User: The target is a bacterial transcriptional regulator of the Lrp/AsnC family, possibly a single domain of it: MAAKAYCLIKVKPGKAFHVFESLSKLEYVELVEAVTGPYDIIAYLKAPDFSTLGKFILENIHTLDGIAETLTCNVIEFGK

The starting binder is an antibody Fv: VH: EVQLVESGGGLVQPGGSLRLSCAASGYTFTDYRIHWVRQAPGKGLEWIGGIKIRYGNTIFSPKFKGRFTISADTSKNTAYLQMNSLRAEDTAVYYCARSTAVTGMDYWGQGTLVTVSS VL: DIQMTQSPSSLSASVGDRVTITCRASSSVVYGGLHWYQQKPGKAPKLLIYSATNLQSGVPSRFSGSRSGTDFTLTISSLQPEDFATYYCQQVLTYYTFGQGTKVEIK

Where does it sit on the target?

Model: It covers target Ser24 to Val32, running from a helix through a loop into a strand, and a neighbouring patch around Ala2, Lys46, Ala47 and Pro48. Structures and changes in binding are all computed predictions, unconfirmed by measurement. Binder residues are labelled heavy or light and numbered sequentially along each chain, not by an antibody scheme.

User: Would swapping the starting design for heavy p.Ala101Phe improve our hit?

Model: Yes, an improvement is predicted, and this mutant becomes the incumbent, the base for further replacements. In CDR-H3, alanine touches only target Tyr28, while phenylalanine also reaches Ala2, Glu27, Lys46, Ala47 and Pro48, probably burying more surface. The pose shifts: among other changes, light Leu93 gains a backbone hydrogen bond with target Glu27, and heavy Lys52 loses two to the target backbone.

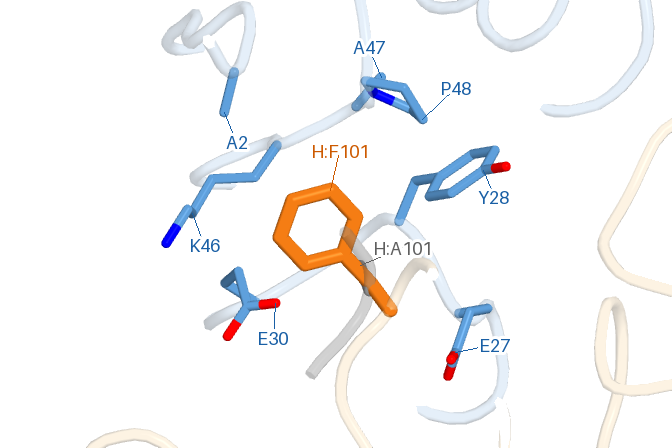
Heavy p.Ala101Phe near target Tyr28, Lys46 and Pro48, with the old side chain gray, the new one orange and target residues blue. The close-ups each come from a single predicted structure, whose polar contacts are dashed; a bond that most other predictions lack is treated as absent in the text.

User: True or false: light p.Val92Lys would cost the binder some binding.

Model: True, a large loss is predicted. This CDR-L3 valine rests against target Glu27, and the mutant cannot be placed reliably. Lysine might seem to suit a glutamate, but perhaps lacks room here.

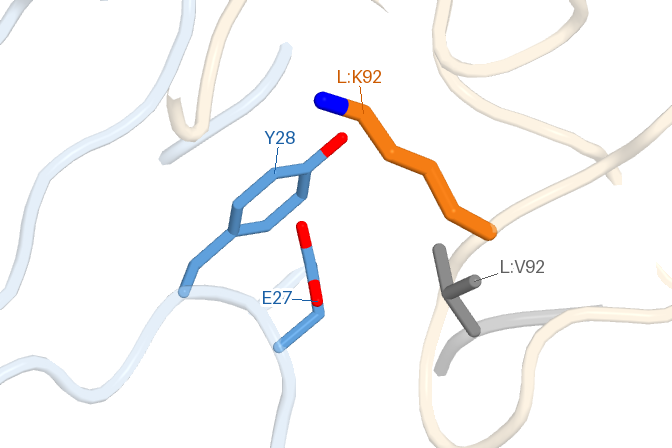
Light p.Val92Lys beside target Glu27 and Tyr28.

User: After heavy p.Phe101Ser, how well does this binder bind?

Model: Far less well than the incumbent, by prediction. The ring spans the patch from target Tyr28 to Pro48, and with serine no dependable pose emerges. A small polar group probably covers that surface poorly.

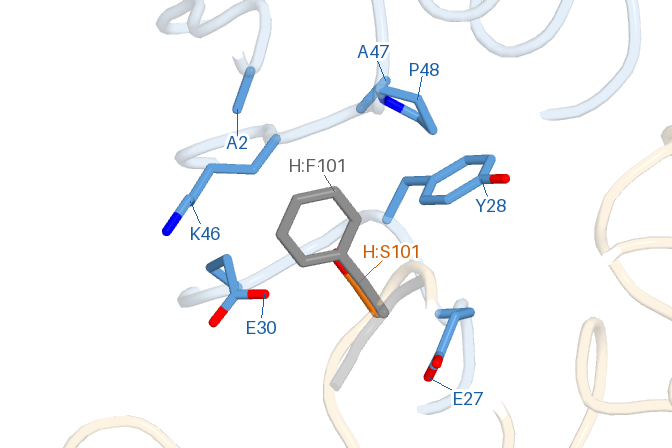
Heavy p.Phe101Ser laid onto the earlier pose, near target Tyr28, Lys46 and Pro48.

User: Would swapping the incumbent for heavy p.Tyr55Ile improve our hit?

Model: No, a major setback is expected. The CDR-H2 tyrosine lies against target Leu31, whereas the mutant's placement is uncertain. Isoleucine is hydrophobic, so the ring's reach or flat shape may be what matters.

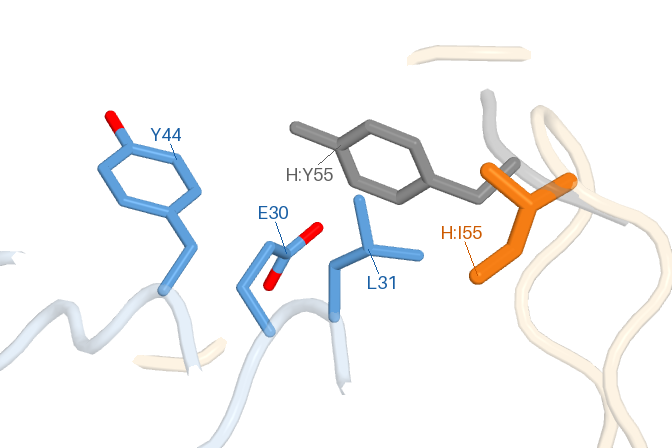
Heavy p.Tyr55Ile with target Glu30, Leu31 and Tyr44.

User: True or false: light p.Tyr31Trp would weaken binding.

Model: False; predicted binding is about the same, and the incumbent stays. Tyrosine in CDR-L1 leans on target Lys55, which tryptophan only grazes, suggesting that this packing contributes little.

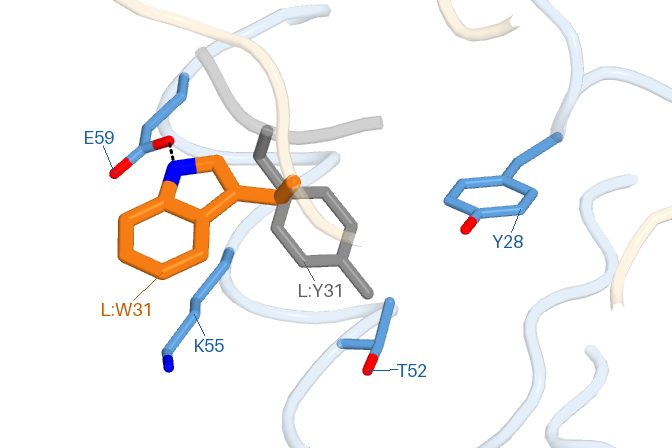
Light p.Tyr31Trp near target Lys55 and Glu59.

User: How well does it bind after heavy p.Phe101Val?

Model: Better than before, the prediction says, making this the incumbent. Valine keeps contact with target Glu27, Tyr28, Lys46 and Ala47 but gives up Ala2 and Pro48. A compact nonpolar group may fit more comfortably than a ring, despite touching less.

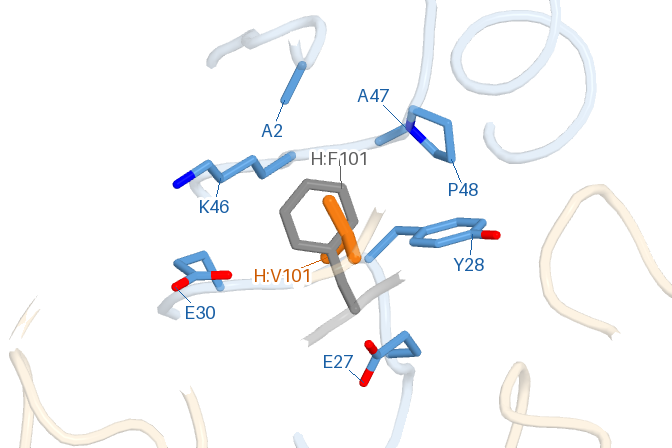
Heavy p.Phe101Val among target Glu27, Tyr28, Lys46 and Ala47.

User: Would heavy p.Lys52Arg + heavy p.Val101Asn + light p.Tyr31Met + light p.Leu93Phe improve on the incumbent?

Model: No, a severe setback is predicted, with no trustworthy pose. In the incumbent, heavy Lys52 hydrogen-bonds to the backbone of target Val29, heavy Val101 covers the target Tyr28 patch, and light Tyr31 meets target Lys55. Light Leu93 pairs backbones with target Glu27 and touches Tyr28, Phe56 and Asn60. Polar asparagine is a plausible culprit, but no replacement can be blamed individually.

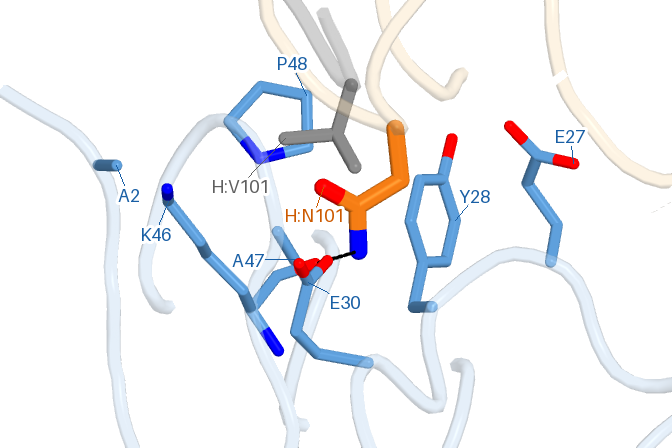
Heavy p.Val101Asn near target Tyr28, Lys46 and Ala47.

User: True or false: light p.Tyr95Asp would cost some binding.

Model: True, modelled binding falls sharply. The CDR-L3 tyrosine lies along target Lys25, while aspartate holds no lasting contact despite its complementary charge. Heavy Val102 picks up target Ala2, but that apparently cannot make up for the ring.

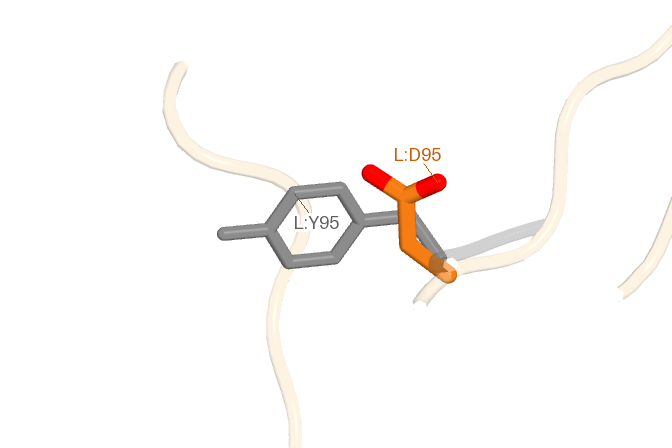
Light p.Tyr95Asp, with the old binder laid onto the new pose and no target residue close enough to draw.

User: After heavy p.Asp31Pro + heavy p.Asn57Arg + heavy p.Val102Phe + light p.Thr94Gln, how well does it bind?

Model: It is expected to bind better, and all four carry forward. Heavy Asn57 in CDR-H2 only brushes target Glu30, whereas arginine forms a salt bridge with Glu33 and a hydrogen bond to the Val32 backbone. Heavy Phe102 adds target Met1 and Ala2 to valine's contact with Pro48. Light Gln94 keeps target Lys25 and adds Leu26, and light Asp1 gains a salt bridge to that lysine. Heavy position 31 has no stable contact either way. Longer reach plausibly helps, though the credit cannot be divided.

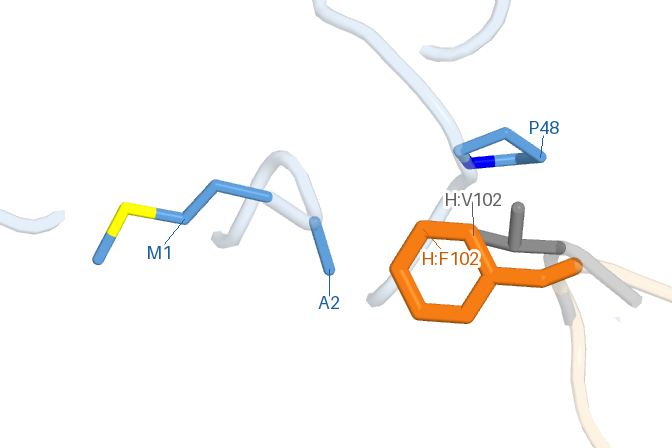
Heavy p.Val102Phe with target Met1, Ala2 and Pro48.

User: Would adopting light p.Gly33Leu improve our hit?

Model: No, it is a large computed setback. This CDR-L1 glycine just skims target Tyr28, and leucine leaves the complex without a convincing arrangement. It may crowd the interface or distort the loop.

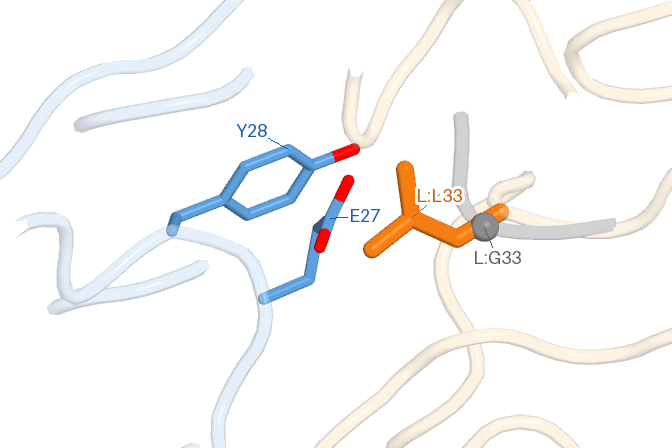
Light p.Gly33Leu laid onto the earlier pose, beside target Glu27 and Tyr28.

User: True or false: heavy p.Val101Ser would sacrifice binding.

Model: True, a steep loss is predicted. Valine sits against target Tyr28, Lys46 and Ala47, and serine again yields no reliable pose. Since even alanine docks in the starting design, burying a polar hydroxyl may be the problem.

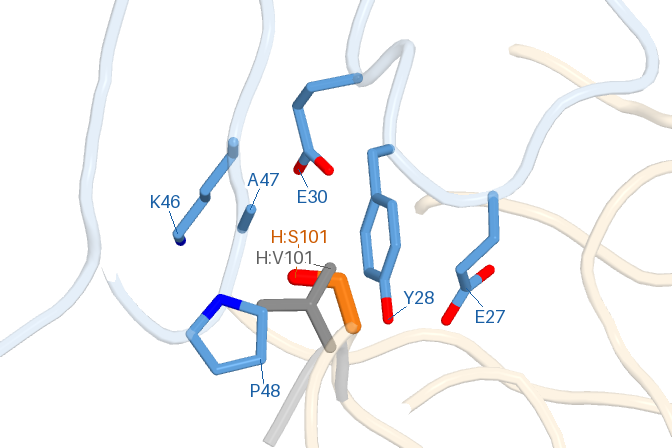
Heavy p.Val101Ser laid onto the earlier pose, near target Tyr28, Lys46 and Ala47.

User: How does binding fare after light p.Val30Asp?

Model: It is predicted to be weaker. In CDR-L1, valine's packing against target Tyr28 becomes a hydrogen bond, while heavy Val101 loses target Ala47 and light Tyr96 stops packing against target Glu27. The new bond probably fails to repay the cost of stripping water from a charge.

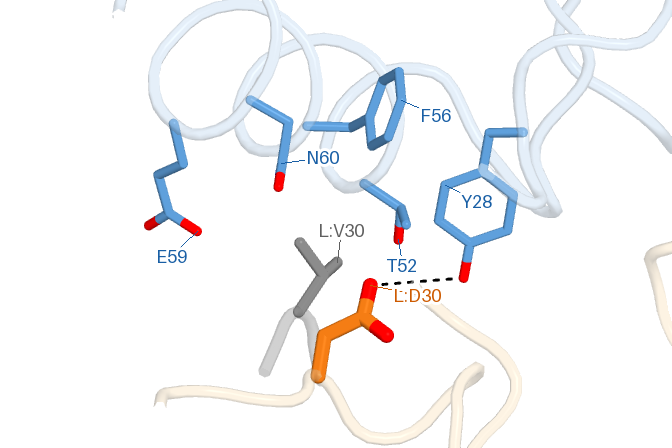
Light p.Val30Asp near target Tyr28, Phe56 and Glu59.

User: Would trading the incumbent for heavy p.Arg57Ala be an improvement?

Model: No, a major setback is modelled, and the pose becomes uncertain. Alanine can make neither the salt bridge to target Glu33 nor the bond to the Val32 backbone. Arginine therefore seems important here, although this does not compare it with the original asparagine.

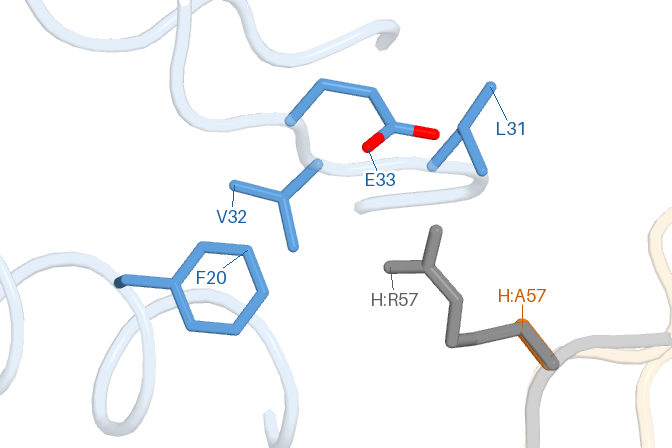
Heavy p.Arg57Ala with target Leu31, Val32 and Glu33.

User: True or false: heavy p.Arg33Asn would cost the binder some binding.

Model: True, much of its predicted binding is lost. This CDR-H1 arginine forms salt bridges with target Glu27 and Glu30 and bonds to the Glu27 backbone. The mutant finds no credible pose, presumably because asparagine is short and neutral.

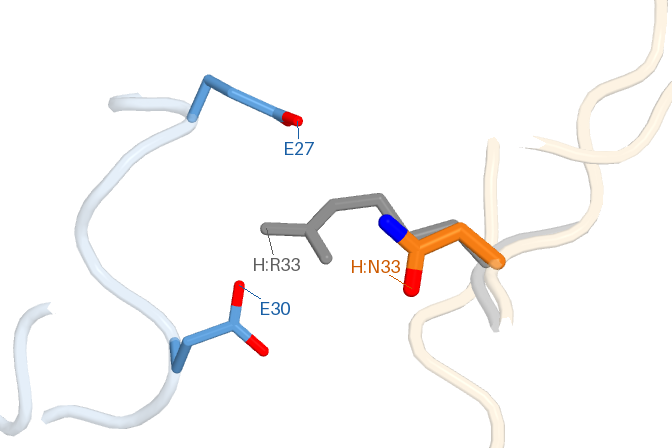
Heavy p.Arg33Asn with target Glu27 and Glu30.

User: After heavy p.Lys52Arg + light p.Gly33Ser + light p.Val92Ile + light p.Tyr95Ile, how well does it bind?

Model: Much less well, by prediction. Heavy Arg52 bonds to the backbone of target Leu26 and Val29, where lysine bonds to Val29 and Glu30. Light Ser33 gains a bond from its backbone to target Tyr28, and the isoleucines preserve the contacts with target Glu27 and Lys25. That target lysine does lose light Asp1 and light Gln94, but the contacts hardly explain so large a drop.

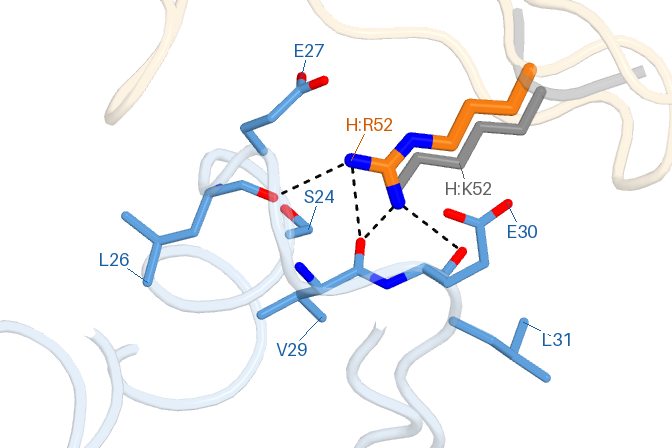
Heavy p.Lys52Arg near target Leu26, Val29 and Glu30.

User: Would switching to heavy p.Ile59Gln improve our hit?

Model: No, a large setback is expected. In CDR-H2, glutamine retains isoleucine's contact with target Lys25 and adds a hydrogen bond to its backbone. Heavy Arg57 gains target Leu31, while light Tyr96 loses its packing against target Glu27. Partly burying an amide may cost more than the bond returns.

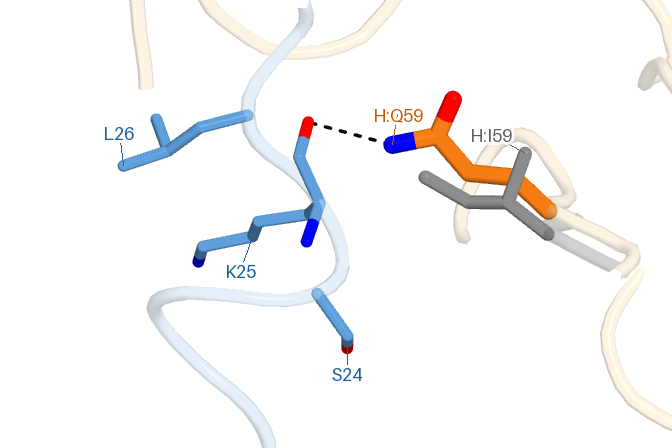
Heavy p.Ile59Gln beside target Ser24, Lys25 and Leu26.

User: True or false: heavy p.Lys52Glu would reduce binding.

Model: True, the computed loss is large, and the mutant has no well-defined placement. Lysine donates hydrogen bonds to the backbone of target Val29 and Glu30. Glutamate cannot, and is probably repelled by this acidic stretch.

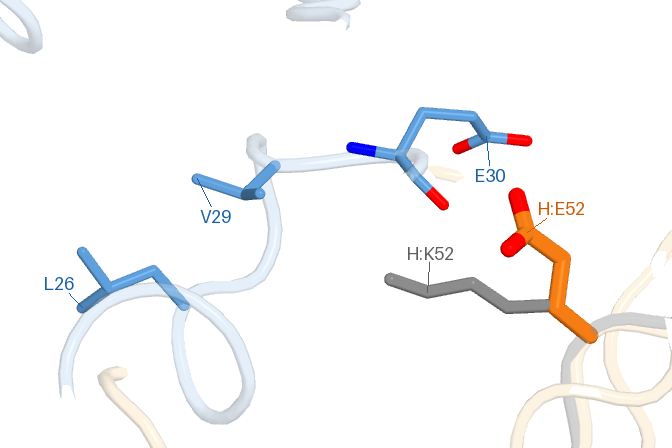
Heavy p.Lys52Glu laid onto the earlier pose, near target Leu26, Val29 and Glu30.

User: After heavy p.Ile59Leu, how well does this binder bind?

Model: Better, according to the prediction, so it becomes the incumbent. Both side chains rest on target Lys25, while light Asp1 loses its salt bridge to that lysine and light Tyr96 its packing against target Glu27. The contacts do not explain the gain; leucine's branching may simply fit better.

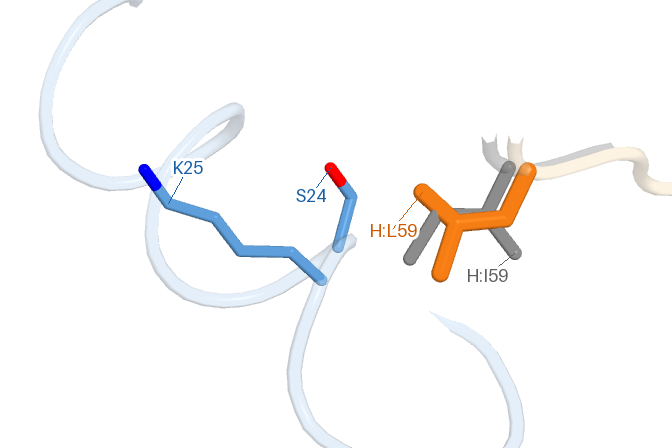
Heavy p.Ile59Leu beside target Ser24 and Lys25.

User: Which design is best overall?

Model: The present incumbent: VH: EVQLVESGGGLVQPGGSLRLSCAASGYTFTPYRIHWVRQAPGKGLEWIGGIKIRYGRTLFSPKFKGRFTISADTSKNTAYLQMNSLRAEDTAVYYCARSTVFTGMDYWGQGTLVTVSS VL: DIQMTQSPSSLSASVGDRVTITCRASSSVVYGGLHWYQQKPGKAPKLLIYSATNLQSGVPSRFSGSRSGTDFTLTISSLQPEDFATYYCQQVLQYYTFGQGTKVEIK

It carries heavy p.Asp31Pro + heavy p.Asn57Arg + heavy p.Ile59Leu + heavy p.Ala101Val + heavy p.Val102Phe + light p.Thr94Gln. It is predicted to bind far better than the start, with a confidently modelled interface.

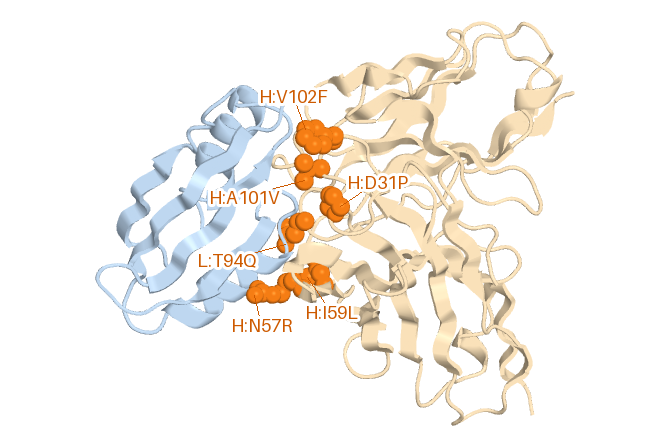
The whole final complex, with the target pale blue, the binder pale orange and side chains that differ from the start as orange spheres.

User: What does this target want from a binder?

Model: The predictions favor positive hydrogen-bond donors along its acidic stretch: heavy Arg33 at target Glu27 and Glu30, heavy Lys52 at the backbone of target Val29 and Glu30, and heavy Arg57 at target Val32 and Glu33.

Around these, they favor nonpolar packing: compact valine at heavy 101 against target Tyr28 and Ala47, leucine at heavy 59 and tyrosine at light 95 on target Lys25, and tyrosine at heavy 55 on target Leu31. Heavy Phe102 covers target Ala2 and Pro48, though its own contribution is not isolated. Light Leu93 and light Tyr95 also pair their backbones with the target's.

They disfavor removing or reversing those positive charges, lysine at light 92, bulk at light 33, and polar groups in place of the packing residues at heavy 59, heavy 101, light 30 or light 95, even when a new hydrogen bond forms.